Q: What is the target, and what are the starting sequences?

A: It is an archaeal protein containing a cro/C1-type helix-turn-helix domain, and the binder is a nanobody. Both the structures and the binding effects here are computed predictions, not measurements.

Q: The target sequence is: MISKKESYDYVAAKFIPIVRSKAAMVLFSEYGLTQQSISKMLGVSQAEVSKYLSGKGTKDEGIKISDRDIEAFAQSIVIKDEYNAQKIVCGICPKGASKSCHIMIK

The starting nanobody, numbered sequentially along its chain, is: QVQLVESGGGLVQAGGSLRLSCAASGSDLSTRIVGWYRQAPGKQRELVAAINPNDLTAYADSVKGRFTLSRDNAKNTVYLQMNSLKPEDTAVYYCNVLGSAKYWGQGTQVTVSS

Predicted starting complex, target first:
Amino acid sequence: MISKKESYDYVAAKFIPIVRSKAAMVLFSEYGLTQQSISKMLGVSQAEVSKYLSGKGTKDEGIKISDRDIEAFAQSIVIKDEYNAQKIVCGICPKGASKSCHIMIK
Amino acid sequence: QVQLVESGGGLVQAGGSLRLSCAASGSDLSTRIVGWYRQAPGKQRELVAAINPNDLTAYADSVKGRFTLSRDNAKNTVYLQMNSLKPEDTAVYYCNVLGSAKYWGQGTQVTVSS
Repeated sequence: MISKKESYDYVAAKFIPIVRSKAAMVLFSEYGLTQQSISKMLGVSQAEVSKYLSGKGTKDEGIKISDRDIEAFAQSIVIKDEYNAQKIVCGICPKGASKSCHIMIK
Repeated sequence: QVQLVESGGGLVQAGGSLRLSCAASGSDLSTRIVGWYRQAPGKQRELVAAINPNDLTAYADSVKGRFTLSRDNAKNTVYLQMNSLKPEDTAVYYCNVLGSAKYWGQGTQVTVSS
């Protein structure tokens, strides 16, 4: 049984960083954005973006996110469609943590 | 293979206007997010404006209120109307379809004199 606090910790510590990491790769490699622009779009430091792009420190341990969903999220971030970005995150969030996945990437 | 041709650049005085065109072949721009980027000498390429298939637009803070994106689906073309131009807008301007290959055209030079 996952408590509400454990679900919140899971989303913040595991799920959202994975979404950010995958989105950063799309923004950099497919959309041609700089690390500085990606940092601003995702609301994280440039050091964190660099870490995402190197592939270190992130593991997909049982979290499956389709390329299509990540692409849709990245596009929503670029066009500043916050509602659609949040809708996508909530739709792919693991069932046991769904209420905690309302956290938006600014 | 998507081919994008930028045009409409030139030399203009500060306060002036230019309209850039992005014409595409090999991809239907009406189903894609199209972005305008610029690269000034010694700087990294930056995204300045983007438009999605539903005509939702986003702009960099440095150009908001002065630049306007539009799309003509019949001509498979995206336009960037640039008004109140400043010397800081001097750059080579590129368009690209977001999510496609790493293709970049030659761009179109915009030079704004003071």

Where is the site?

A: It spans target residues Ser29 to Thr34, Lys40, Met41, Gln75 and Val78 to Asp81, partly in helices and partly in loops. Each design is compared with the reference, meaning the best design so far.

Q: What does Gly99Tyr do in the binder's CDR3?

A: It is predicted to weaken binding greatly. Gly99 only grazes target Glu30, Tyr31 and Glu71, and with tyrosine no reliable complex emerges. There may be too little room for a ring.

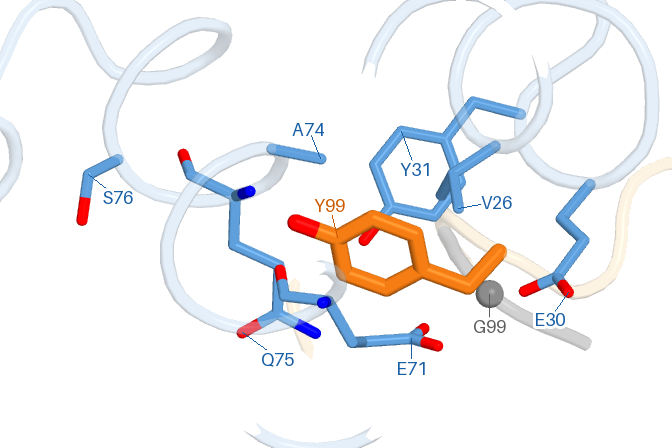
Gly99Tyr overlaid on the reference pose near target Glu30, Tyr31 and Glu71, with the old residue gray, the new one orange and the target blue. Dashes in these pictures mark polar contacts in a single prediction; some don't hold up in repeat predictions, and the text doesn't count them.

Q: What about Leu56Tyr + Leu98Pro?

A: Affinity is expected to fall sharply. In the reference, Leu56 in CDR2 rests on target Ile79 and Asp81, and Leu98 in CDR3 on target Tyr31 and Val78. The mutant's placement is uncertain. Proline could distort CDR3, but either mutation may be responsible.

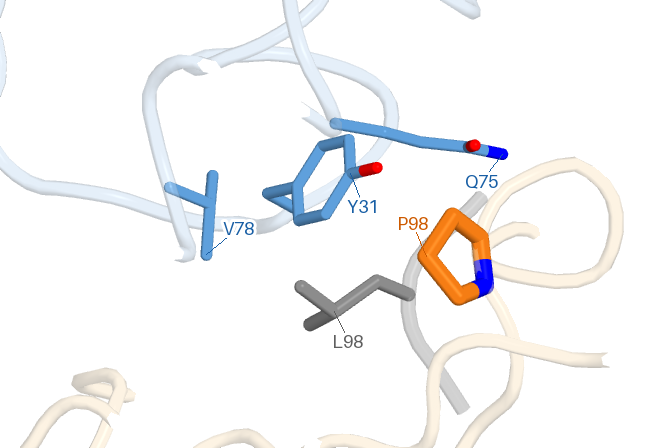
Leu98Pro with target Tyr31, Gln75 and Val78.

Q: And Leu56Ile + Gly99Arg?

A: This pair is predicted to weaken binding. Arg99 packs against target Tyr31 and forms a salt bridge with Glu71, while Ile56 keeps target Ile79 but loses Asp81. A new charge pair does not guarantee a gain, though the cost cannot be assigned to either mutation.

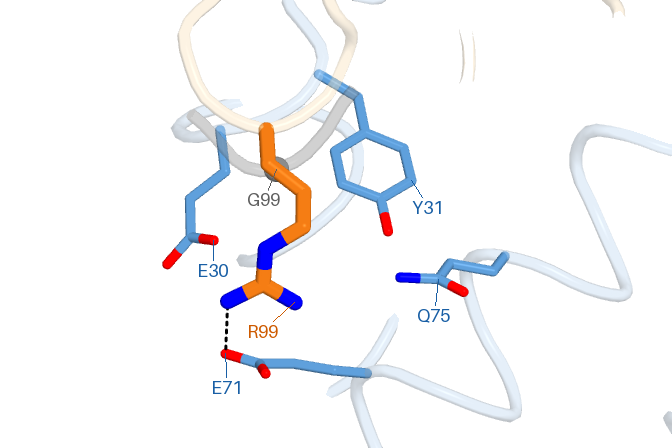
Gly99Arg with target Glu30, Tyr31 and Glu71.

Q: How does Leu98Met fare?

A: Predicted affinity is essentially unchanged. Methionine, flexible and hydrophobic, covers target Tyr31 and Val78 as leucine does. The starting design remains the reference.

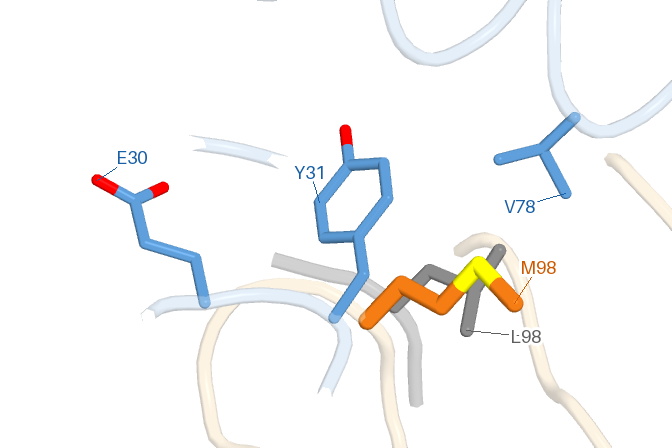
Leu98Met with target Glu30, Tyr31 and Val78.

Q: What happens with Ser100Asn in CDR3?

A: It is expected to enhance affinity, and it becomes the reference. Both serine and asparagine only brush target Glu30, so the contacts do not explain the gain.

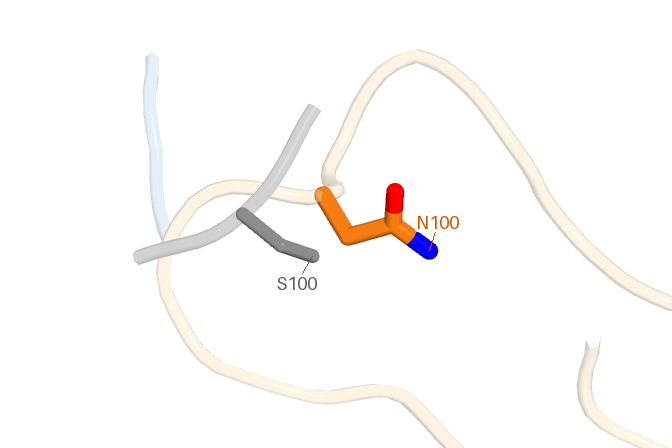
Ser100Asn, with no target residue close enough to draw.

Q: What about Leu56Phe + Asn100Leu?

A: Together they are predicted to weaken binding severely. The design gives up the leucine against target Ile79 and Asp81 and the polar residue near target Glu30, and finds no dependable pose. Extra hydrophobicity may suit these acidic surroundings poorly, but the two effects cannot be separated.

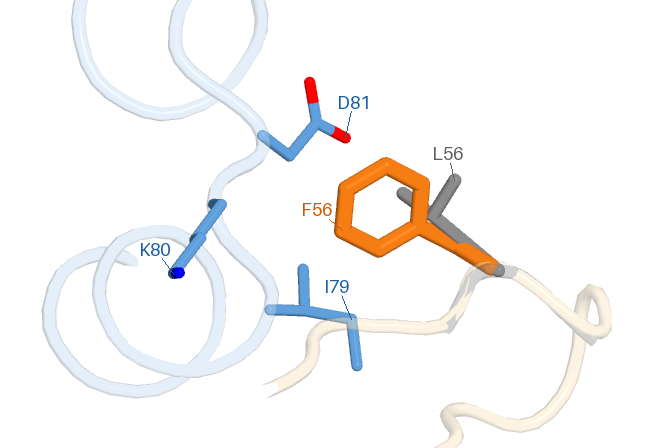
Leu56Phe overlaid on the reference pose beside target Ile79, Lys80 and Asp81.

Q: And Leu56Arg?

A: This is predicted to strengthen binding. Arginine preserves the packing on target Ile79 and Asp81 and adds hydrogen bonds to the backbone of Ile79 and Lys80. Its long stem probably stands in for leucine while its tip reaches backbone carbonyls. Arg56 joins Asn100 in the reference.

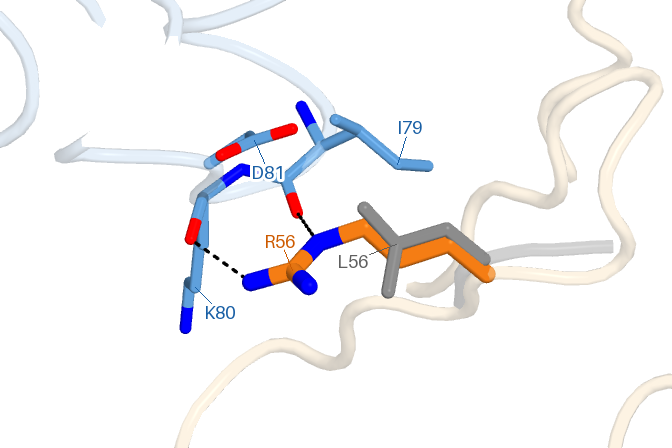
Leu56Arg with target Ile79, Lys80 and Asp81.

Q: What does Ala50Leu do in CDR2?

A: A large drop in affinity is expected. Ala50 makes only glancing contact with target Val78 and Ile79, and leucine leaves the docking unresolved. What looks like a hydrophobic gap may be too tight to fill.

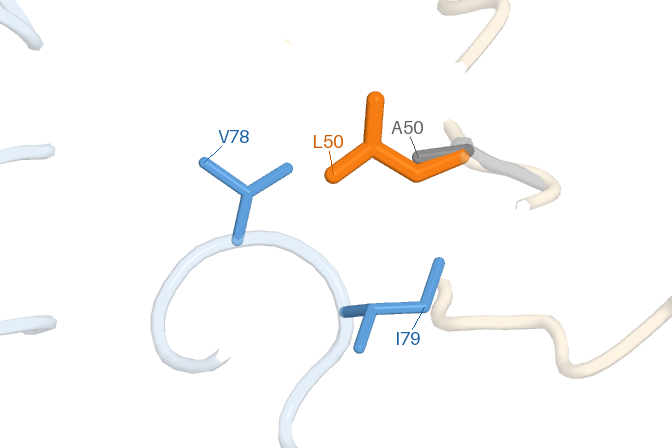
Ala50Leu overlaid on the reference pose beside target Val78 and Ile79.

Q: How does Leu98Ile compare?

A: It is expected to reduce affinity. Isoleucine holds target Tyr31 but loses Val78. The backbone hydrogen bonds that binder Asn100 and Ala101 make with target Glu30 in the current reference disappear, as does Ala101's packing on Tyr31. A new salt bridge from binder Asp61 to target Lys80 does not compensate. Branching nearer the backbone may shift CDR3.

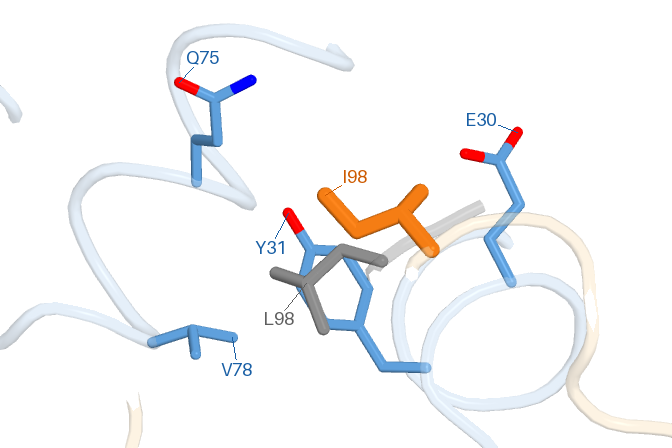
Leu98Ile with target Glu30, Tyr31 and Val78.

Q: What about Ala58Asp in CDR2?

A: The mutation is predicted to weaken binding. Aspartate still lies against target Ile79 and Lys80, but gains no salt bridge, and binder Tyr59 loses its backbone hydrogen bond to Lys80. A charge pressed against hydrophobic Ile79 may be costly.

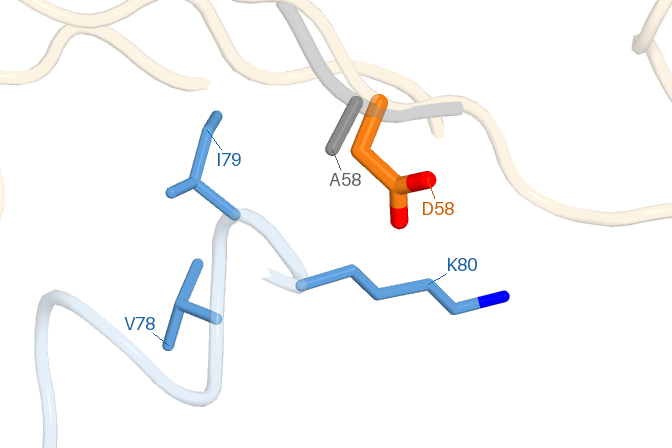
Ala58Asp with target Val78, Ile79 and Lys80.

Q: And Tyr59His, next door?

A: Binding is predicted to stay about the same, so the reference keeps Tyr59. The hydrogen bond to target Lys80 comes from the binder's backbone, and histidine retains it.

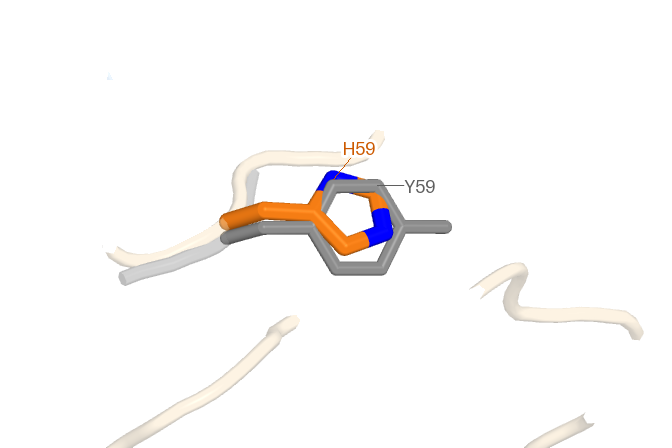
Tyr59His, with no target residue within drawing range.

Q: What does Ile51His + Tyr59Asn do in CDR2?

A: The combination is expected to reduce affinity. Position 51 still just skims target Ile79, and Asn59 keeps the backbone bond to target Lys80. The contacts leave the loss unexplained, and either mutation could contribute.

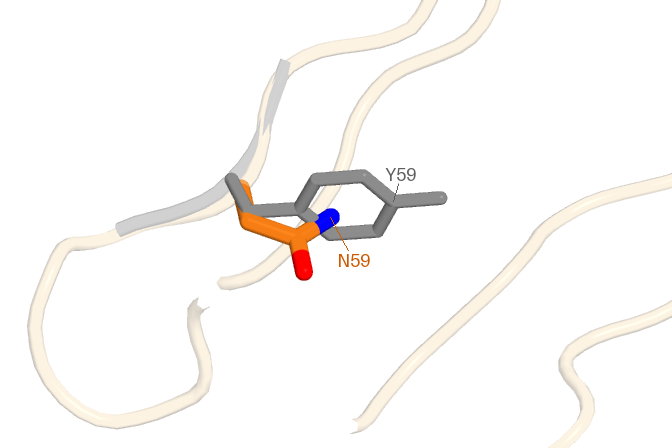
Tyr59Asn, with no target residue near enough to show.

Q: What about Leu98Val + Ala101Phe in CDR3?

A: Binding is predicted to weaken substantially. The shorter Val98 touches target Tyr31 but no longer Val78. Phe101 lies on target Gly32, whereas alanine packs against Glu30 and Tyr31, and positions 100 and 101 lose their backbone bonds to Glu30. The loop seems displaced, by either mutation or both.

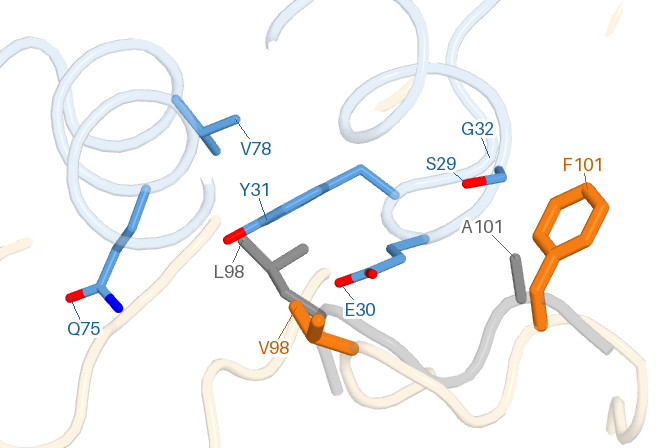
Leu98Val + Ala101Phe with target Glu30, Tyr31, Gly32 and Val78.

Q: How does Asn52Gln + Ala58Ile fare?

A: It is expected to reduce affinity markedly. Both original CDR2 residues sit against target Ile79, with Ala58 also meeting Lys80, and the mutant has no convincing bound arrangement. Crowding is plausible, since both side chains grow, but neither is tested alone.

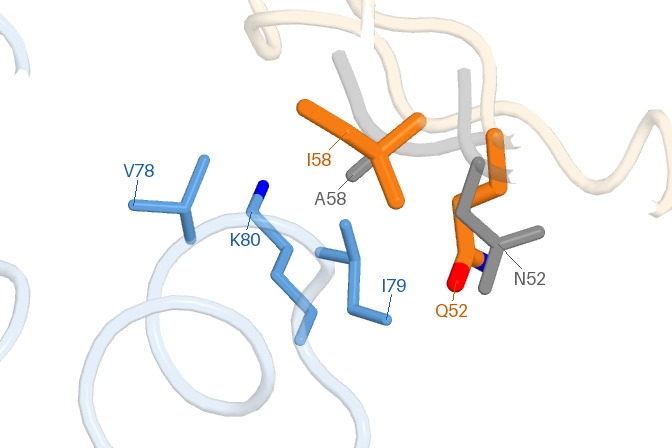
Asn52Gln + Ala58Ile with target Val78, Ile79 and Lys80.

Q: And Leu98Tyr?

A: Tyrosine is predicted to weaken binding. It keeps target Tyr31 but loses Val78, and binder Asn100 and Ala101 again lose their backbone bonds to target Glu30. Like the isoleucine result, this suggests that a close fit at position 98 helps align CDR3.

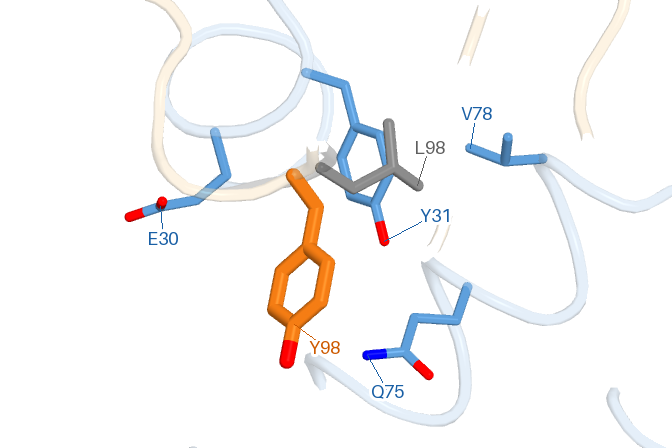
Leu98Tyr with target Glu30, Tyr31 and Val78.

Q: What happens with Ile33His + Asn100Gln?

A: The pair is expected to enhance affinity and becomes the reference. His33 in CDR1 packs on target Gln75 as isoleucine does, and Gln100 keeps the backbone bond to target Glu30. A polar ring may suit Gln75 better, but the contacts at both positions are unchanged and neither mutation can be credited alone.

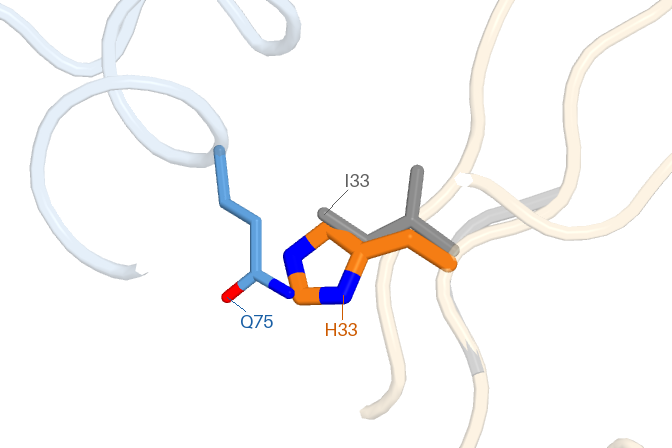
Ile33His with target Gln75.

Q: Which design is best overall?

A: The one carrying Ile33His + Leu56Arg + Ser100Gln relative to the start. It is predicted to bind much more strongly, with a confidently modelled interface.

Its sequence is: QVQLVESGGGLVQAGGSLRLSCAASGSDLSTRHVGWYRQAPGKQRELVAAINPNDRTAYADSVKGRFTLSRDNAKNTVYLQMNSLKPEDTAVYYCNVLGQAKYWGQGTQVTVSS

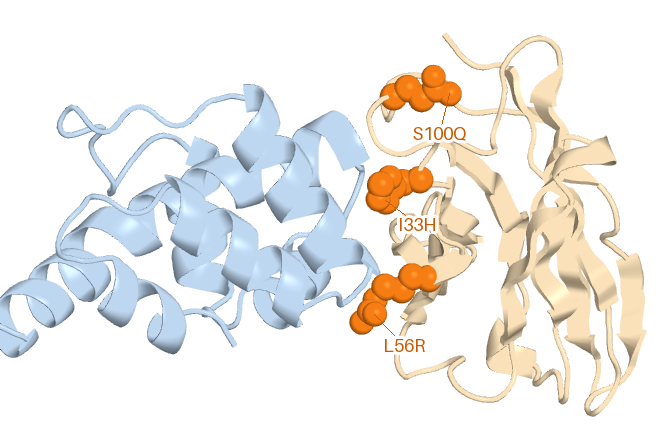
The whole final complex, with the target pale blue, the binder pale orange and the side chains that differ from the start as orange spheres.

Q: What does this target want from a binder?

A: The predictions favor gripping two patches through both packing and backbone hydrogen bonds. At the first, binder position 98 needs a hydrophobic side chain that reaches both target Tyr31 and Val78, as leucine and methionine do. Beside it, Gly99, Gln100 and Ala101 bond backbone to backbone with target Glu30, and the favored pattern is small residues flanking a polar amide.

At the second patch, target Ile79 to Asp81, the predictions favor arginine at binder position 56 and compact residues at 50, 52 and 58. Position 59 contributes its backbone and accepts tyrosine or histidine. Binder His33 meets target Gln75, while the unvaried framework residues Tyr37, Gln44 and Leu47 engage the target's Tyr31 backbone, Thr34 and Leu33, respectively.

The predictions argue against bulk at binder positions 50 and 99, aspartate at 58, and isoleucine or tyrosine at 98. Rings at 56 or 101 are also suspect, though they appear only alongside other mutations. Above all, avoid trading away the backbone hydrogen bonds, even for a new salt bridge.